# Mutating an antibody Fv against a bacterial lysozyme inhibitor

The target is the membrane-bound lysozyme inhibitor of c-type lysozyme from Pseudomonadota. The binding site spans strands and loops, mixing acidic side chains with aromatic and other nonpolar ones.

Target sequence: MRQMRQSRARSEGGAALLWALTLVTAGPSVAAAPWPFEGVWDCEVGTFTFTGSDYDSGEAPMPIVDIAPEGDTFTLTFEDDYQLSLAMNPDGTMTWFSPVSGDSFLCRRTP

The starting binder is an antibody Fv: VH: EVQLQQSGPELVKPGASVKMSCKASGYTFSLFDMHWVKQKPGQGLEWIGYILPLIGRIKYNEKFKGKATLTSDKSSSTAYMELSSLTSEDSAVYYCARGTTFKYWGQGTLVTVSA VL: DIVMTQSPATLSVTPGDRVSLSCRASQSIDTYLHWYRQKSHESPRLLIKYISELESGIPSRFSGSGSGSDFTLSINSVEPEDVGVYYCQNLLWDVLTFGSGTKLEIK

Backbone model:
């Protein structure tokens, strides 16, 4: 299971590929508008915080290097080849998936 | 810069146990698997297992179940491996390495089991 | 449980030679095949990931190829610094396996 998830992450996470995928999102700069995944989330195993520029799993902020949107799913790339897939669910929850570890958690936005 | 700093060499007697450490810095410790690898003198690499600190998930190579015990401490960014019931077959260098690909390795901990 | 068999066990070459190191899996595997070089008294170093992706900082004389159960690491012009033991490594179904190793020596 983890091997298949690691392979999928590698094949989807190349920075050059992400630039090609941004053709659909080549509108105004997104730096001014918040991403749907921004906020403080209860993700079963801990509190995860996302801003426009950082991801914090409770240890230290990790700078986000790239954000590749596809519909309601966002692939976040970090330095050091770490990746996340964040899927915004219709009920206002978010599915957090790490192709690196193969783990998936359901997150609920905290007040 | 990612660094994995392992504890120093151990000279131990047969039947004893030893616990070694791998202190990580330069990355978010809990989010990556920490793997352990054995290398006997003049021999190849043998995978022992891993721990994912985020959830405490551990996977062992079947050969090392009962021999190795993996733990971690998120507050100190340190992974540990304890080897029990030591014999001369356990004399080796033991590496920690960060998954997913093993880009970063510790410097190794030499364990010598001698009567 | 996959066995990774590397050949030859030892390869003695002259600087400038083109060499190929073989890694064979006991069953067909996916793209999770990586290559490492270990110099004497050092930790292993990642050279190639996912069969053919050259790791950052590794010279372009190194390349990887293969599919299924047969994989090759190539060095198109060996340099004296390339001496060491080369290991292939597979990850399948959350189980890691290293190959038997190929020792590269300079004559």
């Amino acid at each position: 299971m983890r091997q298949m998830r690691q392979s999928r992450a590698r094949s989807e996470g190349g920075a050059a590929l992400l630039w090609a995928l941004t053709l659909v999102t080549a509108g105004p700069s997104v730096a001014a508008a918040p991403w749907p995944f921004e906020g403080v989330w209860d993700c079963e195993v801990g509190t995860f915080t996302f801003t426009g520029s950082d991801y914090d799993s409770g240890e230290a902020p990790m700078p986000i290097v790239d954000i590749a949107p596809e519909g309601d799913t966002f692939t976040l790339t970090f330095e050091d080849d770490y990746q996340l897939s964040l899927a915004m669910n219709p009920d206002g929850t978010m599915t957090w998936f790490s192709p690196v570890s193969g783990d998936s958690f359901l997150c609920r936005r905290t007040p | 810069e990612v660094q994995l700093q392992q504890s120093g060499p151990e000279l131990v007697k047969p039947g004893a146990s030893v616990k070694m450490s791998c202190k990580a810095s330069g990355y978010t410790f809990s989010l990556f698997d920490m793997h352990w690898v054995k290398q006997k003198p003049g021999q190849g690499l043998e995978w022992i297992g891993y721990i994912l600190p985020l959830i405490g998930r551990i996977k062992y190579n079947e050969k090392f179940k009962g021999k190795a015990t993996l733990t971690s401490d998120k507050s100190s960014s340190t992974a540990y491996m304890e080897l029990s019931s030591l014999t001369s077959e356990d004399s080796a260098v033991y590496y920690c390495a960060r998954g997913t690909t093993f880009k970063y390795w510790g410097q190794g901990t030499l364990v010598t089991v001698s009567a | 449980d996959i066995v990774m068999t590397q050949s030859p066990a030892t390869l003695s070459v002259t600087p400038g030679d083109r060499v190929s190191l073989s890694c064979r899996a006991s069953q067909s595997i996916d793209t999770y095949l990586h290559w490492y070089r270990q110099k004497s008294h050092e930790s292993p170093r990642l050279l190639i990931k996912y069969i053919s992706e050259l790791e950052s900082g590794i010279p372009s004389r190194f390349s990887g190829s293969g599919s299924g159960s047969d994989f090759t690491l190539s060095i198109n012009s060996v340099e004296p610094e390339d001496v060491g033991v080369y290991y292939c490594q597979n990850l399948l179904w959350d189980v890691l396996t290293f190959g038997s190793g190929t020792k590269l020596e300079i004559k």

Residues are numbered sequentially along each chain, not by an antibody numbering scheme. Every structure and every effect on binding described here is computed, not measured.

At the start, heavy-chain CDR-H1 lies against target E59, M62 and Y82, while CDR-H2 reaches target V45, D103 and F105. Heavy-chain R98 and light-chain K49 form salt bridges with target D80 and D81, respectively. Each candidate is built on the running best and compared with it.

Candidate 1. Adding heavy-chain F32R/L52V/Y104R and light-chain K49R should make binding weaker. Heavy-chain F32 originally rests against target Y82 and V100, and L52 against target S101. The mutant cannot be placed reliably, so its contacts are unknown. Putting a charge in place of the F32 ring may be costly, but no mutation is tested alone. The starting design stays.

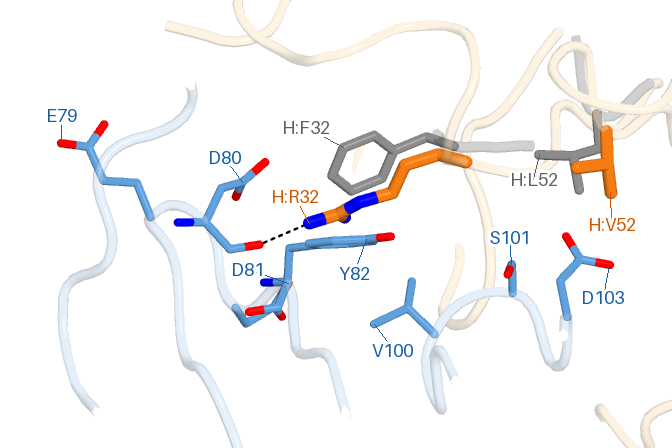
Heavy-chain F32R/L52V near target Y82, V100 and S101, with old side chains gray, new ones orange and target residues blue. In every panel, a dashed line is a polar contact in that particular model; the text goes by what most predictions agree on, which may be fewer bonds.

Candidate 2. Heavy-chain S30R is evaluated next and is predicted to hurt binding badly. This CDR-H1 serine hydrogen-bonds to target E59 through both backbone and side chain. Arginine might seem a natural partner for glutamate, yet the model finds no dependable binding mode. The close fit probably needs a small residue, and S30 is kept.

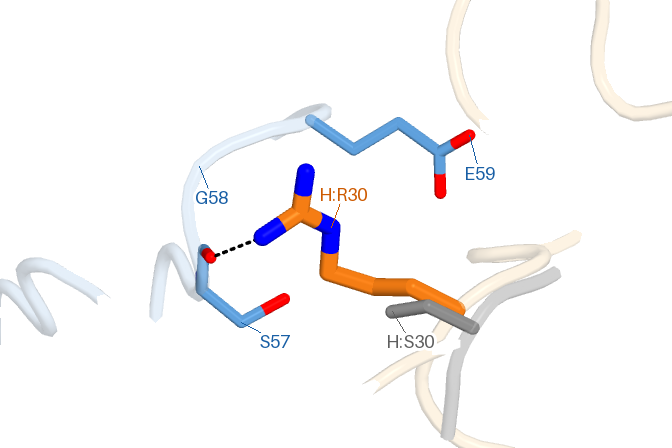
Heavy-chain S30R beside target S57, G58 and E59.

Candidate 3. In the model, heavy-chain S30R/L54V/R98I with light-chain L92N renders the binder far less sticky. Besides repeating S30R, the set shortens heavy-chain L54, which touches target V45 and F105, and removes the charge that pairs with target D80. The complex is again uncertain. Since S30R is damaging alone, this rejected candidate says little about the other mutations.

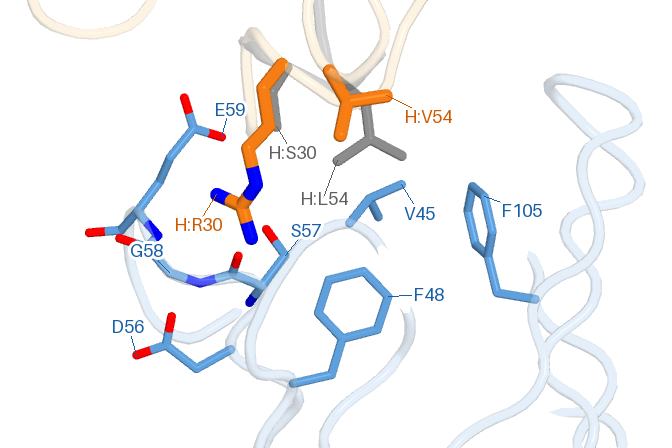
Heavy-chain S30R/L54V laid onto the earlier design's pose, near target V45, F48, E59 and F105.

Candidate 4. Heavy-chain I55T should leave binding about the same. The binder shifts, but threonine meets target V45 and F105 as isoleucine does. Both are branched and carry a methyl group, which may be enough at this CDR-H2 position. The running best keeps I55.

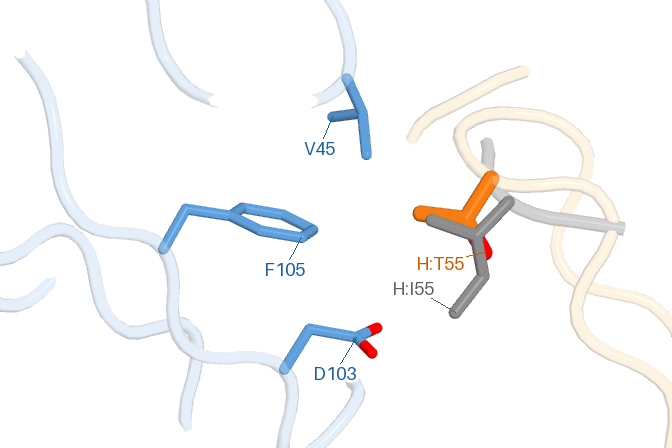
Heavy-chain I55T with target V45, D103 and F105.

Candidate 5. Heavy-chain T28P is predicted to help binding. Threonine touches target E59 and M62, whereas proline keeps only M62. As the binder repositions, heavy-chain F32 gains target M62 and heavy-chain K103 forms a salt bridge with target D80, though some contacts, including those to target V100 and S101, are lost. Proline may stiffen CDR-H1 in a useful shape. This becomes the running best.

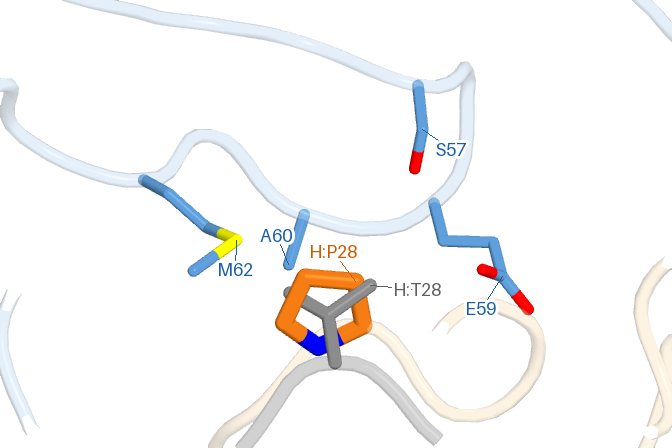
Heavy-chain T28P near target E59, A60 and M62.

Candidate 6. Heavy-chain P28S/F32Y/D33T with light-chain L91E leaves the modelled binder much less sticky. The set removes the new proline, alters the ring lying against target M62 and Y82, and takes away the acid that pairs with target R2. No trustworthy complex emerges to show which change matters, and none is retained.

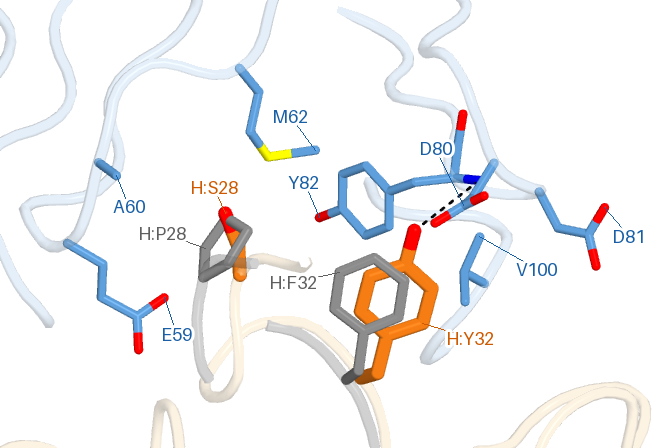
Heavy-chain P28S/F32Y near target E59, M62 and Y82.

Candidate 7. Adding heavy-chain L31N/F32Y/L52S/I58T should tighten binding. Heavy-chain L31 lies against target Y55, S57 and Y82; asparagine instead hydrogen-bonds to S57 and touches M62. Heavy-chain Y32 preserves the ring contacts with target M62 and Y82 and adds a hydrogen bond to the target E79 backbone. Heavy-chain S52 bonds to target D103, which leucine only grazes, while position 58 stays off the interface.

Elsewhere, heavy-chain R98 gains a salt bridge with target E79, and K103 loses its bridge to target D80. Matching polar groups to polar partners plausibly explains the gain, though no single mutation can claim it. All four enter the running best.

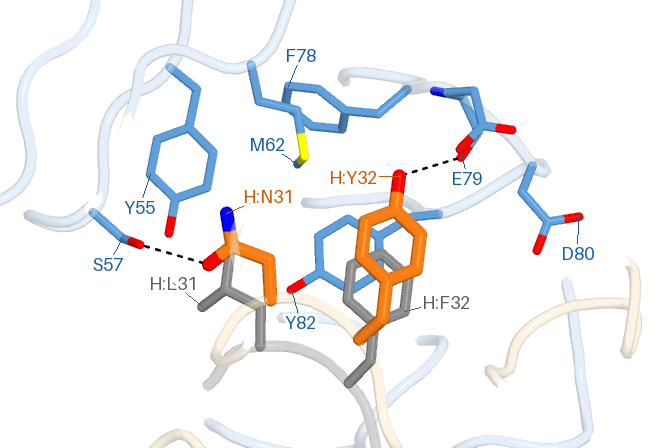
Heavy-chain L31N/F32Y among target Y55, S57, M62, E79 and Y82.

Candidate 8. Evaluating heavy-chain F29D/Y32K with light-chain Y50W/L92E predicts a large loss of binding. Heavy-chain Y32 and light-chain Y50 give up the hydroxyls available to target E79 and D81. Heavy-chain F29, whose backbone bonds to target E59, becomes an acid that could repel it. These explanations are tentative because the mutant's placement is unreliable. The set is dropped.

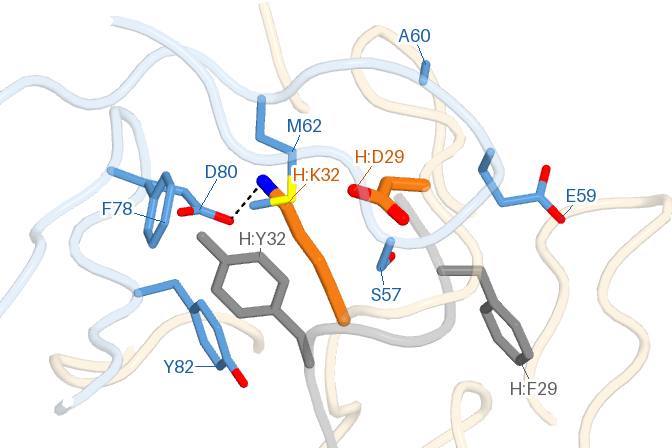
Heavy-chain F29D/Y32K near target E59, M62 and Y82.

Candidate 9. With heavy-chain T100Y/Y104L and light-chain Y32L/W93D, the binder is expected to be far less sticky. In CDR-H3, Y100 still touches target V100 but lacks threonine's backbone hydrogen bond to target D80, and L104 loses tyrosine's bond to target E79. The light-chain mutations give up target M1, R5 and Q6. The binder shifts, and heavy-chain Y32 and R98 also release E79. This broad loss around the acidic pair likely contributes, and the running best stands.

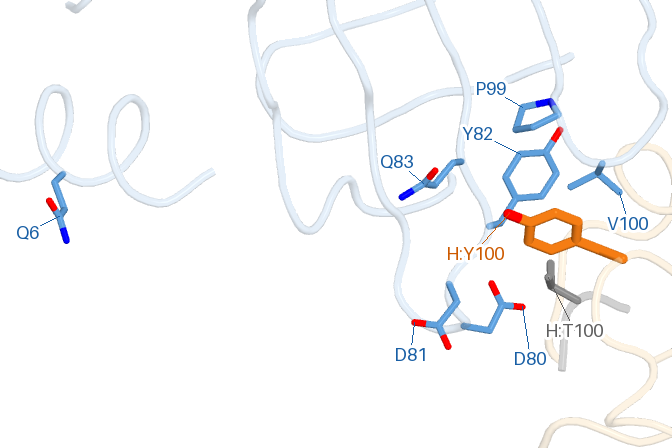
Heavy-chain T100Y near target D80, Y82 and V100.

Candidate 10. Heavy-chain D33Q/Y50F/T100Y plus light-chain D94Y should make binding much weaker. Heavy-chain D33 and Y50 have only glancing contacts to lose, while light-chain position 94 loses its hydrogen bond to the target R2 backbone. Heavy-chain Y100 again lacks the bond to target D80. In the shifted complex, heavy-chain T101 also releases D80, and R98 and K103 lose their bridges to target E79. Tyrosine may be too bulky at position 100, although it is never tested alone. Nothing is carried forward.

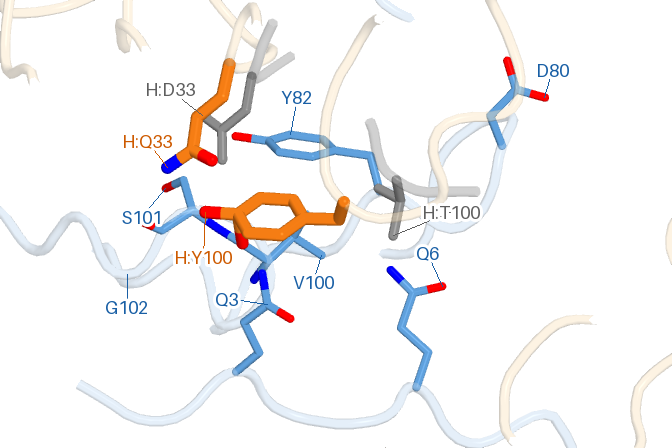
Heavy-chain D33Q/T100Y near target D80, V100 and S101.

Candidate 11. Heavy-chain R57K is predicted neither to help nor to hurt binding appreciably. Lysine preserves the salt bridge with target D103 and the hydrogen bond to the target S101 backbone. It avoids arginine's closeness to the like-charged target R2, but heavy-chain K103 loses contact with target D80. Either positive side chain seems to serve, and R57 stays.

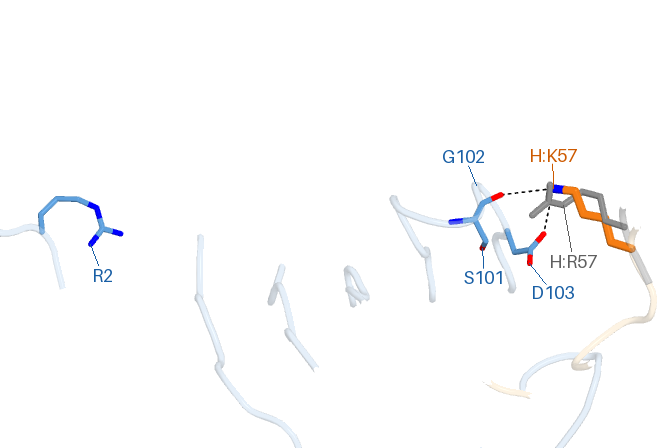
Heavy-chain R57K with target R2, S101 and D103.

Candidate 12. Heavy-chain R98A/G99A/Y104P with light-chain Y50G renders the binder far less sticky in the prediction. These mutations remove the side chains through which heavy-chain R98 pairs with target E79 and D80, heavy-chain Y104 bonds to E79, and light-chain Y50 bonds to target D81. No convincing complex remains, consistent with this acidic stretch acting as an anchor. The running best is unchanged.

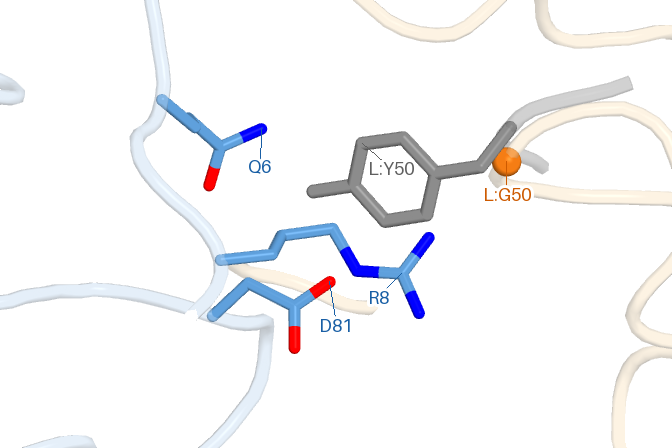
Light-chain Y50G laid onto the earlier design's pose, near target Q6, R8 and D81.

Candidate 13. Adding heavy-chain I55S and light-chain W93Y should weaken binding. Serine keeps target F105 and hydrogen-bonds to target D103, but loses target V45; light-chain Y93 loses tryptophan's contact with target M1. Heavy-chain R57 and R98 give up their bridges to target D103 and E79, despite new bonds elsewhere to target D80 and D81. Serine may be too small where threonine suffices, but the light-chain mutation could also be responsible. Both are rejected.

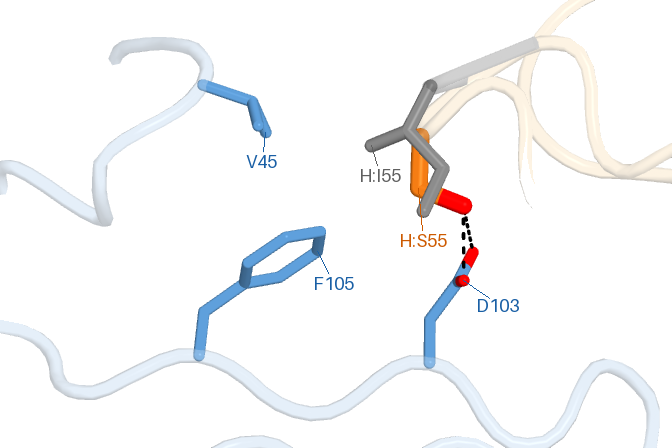
Heavy-chain I55S with target V45, D103 and F105.

Candidate 14. Heavy-chain N31F/Y32F/T101S with light-chain L91F is computed to hurt binding severely. The heavy-chain phenylalanines cannot make the side-chain hydrogen bonds that N31 and Y32 form with target S57 and E79, and T101S trims a residue lying against target D80. The binding mode is too uncertain to separate these effects, and the set is discarded.

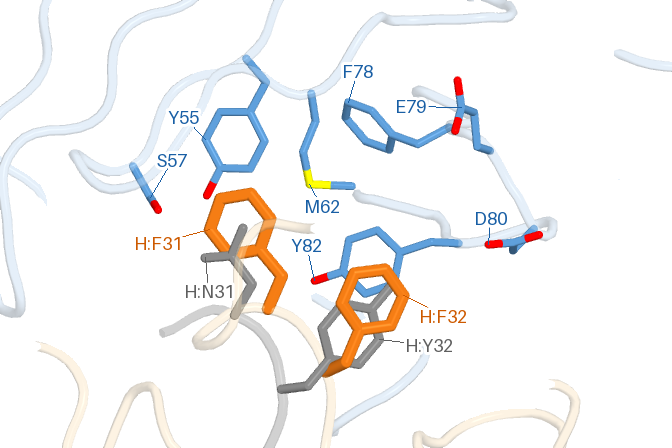
Heavy-chain N31F/Y32F near target S57, M62, E79 and Y82.

Candidate 15. In the model, heavy-chain L54F with light-chain D94E makes the binder stickier. Heavy-chain L54 touches target F48 and F105; phenylalanine keeps these and also reaches V45, S57 and W96. Heavy-chain N31 gains hydrogen bonds to target Y55 and Y82, while light-chain E94 loses aspartate's contacts with target M1 and R2. Better filling of the aromatic patch is the likelier cause, though the mutations are not separated. Both join the running best.

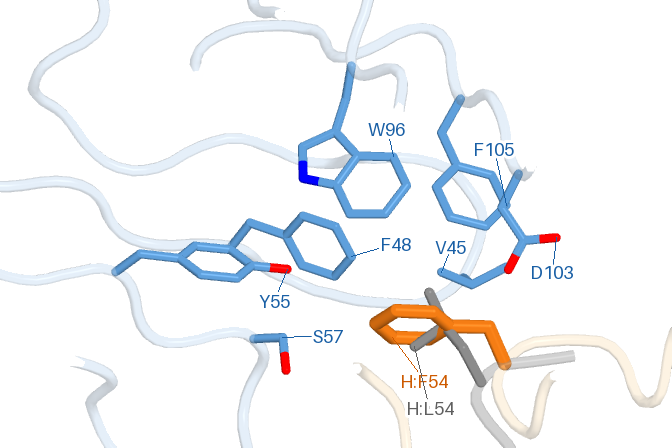
Heavy-chain L54F among target V45, F48, S57, W96 and F105.

The best design overall is candidate 15, carrying heavy-chain T28P/L31N/F32Y/L52S/L54F/I58T and light-chain D94E. It is predicted to bind far better than the start, with a confidently modelled interface.

Final sequence: VH: EVQLQQSGPELVKPGASVKMSCKASGYPFSNYDMHWVKQKPGQGLEWIGYISPFIGRTKYNEKFKGKATLTSDKSSSTAYMELSSLTSEDSAVYYCARGTTFKYWGQGTLVTVSA VL: DIVMTQSPATLSVTPGDRVSLSCRASQSIDTYLHWYRQKSHESPRLLIKYISELESGIPSRFSGSGSGSDFTLSINSVEPEDVGVYYCQNLLWEVLTFGSGTKLEIK

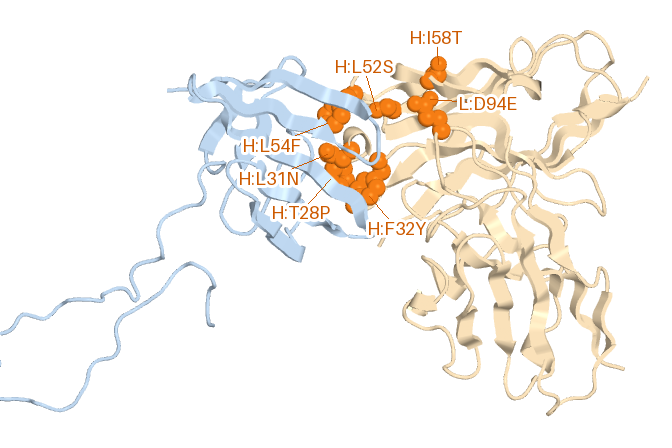
The final complex, with the target pale blue, the binder pale orange and side chains that differ from the start as orange spheres.

The predictions favor an interface carried mostly by the heavy chain. In CDR-H1, they favor proline at 28 against target M62, a small serine at 30 for target E59, asparagine at 31 for target Y55 and S57, and tyrosine at 32 to combine ring contacts with hydrogen bonding. In CDR-H2, they favor an aromatic residue at 54 for the patch around target F48, W96 and F105, isoleucine or threonine at 55, and serine at 52 with a positive charge at 57 for target D103.

Target E79, D80 and D81 appear best served by positive charges at heavy-chain 98 and 103 and light-chain 49, supported by hydrogen bonds from heavy-chain T100, T101 and Y104. The clearest thing to avoid is arginine at heavy-chain 30. With less certainty, because they occur only in combinations, the predictions also disfavor a positive charge at heavy-chain 32, tyrosine at heavy-chain 100, and removing the partners of the target's acidic stretch.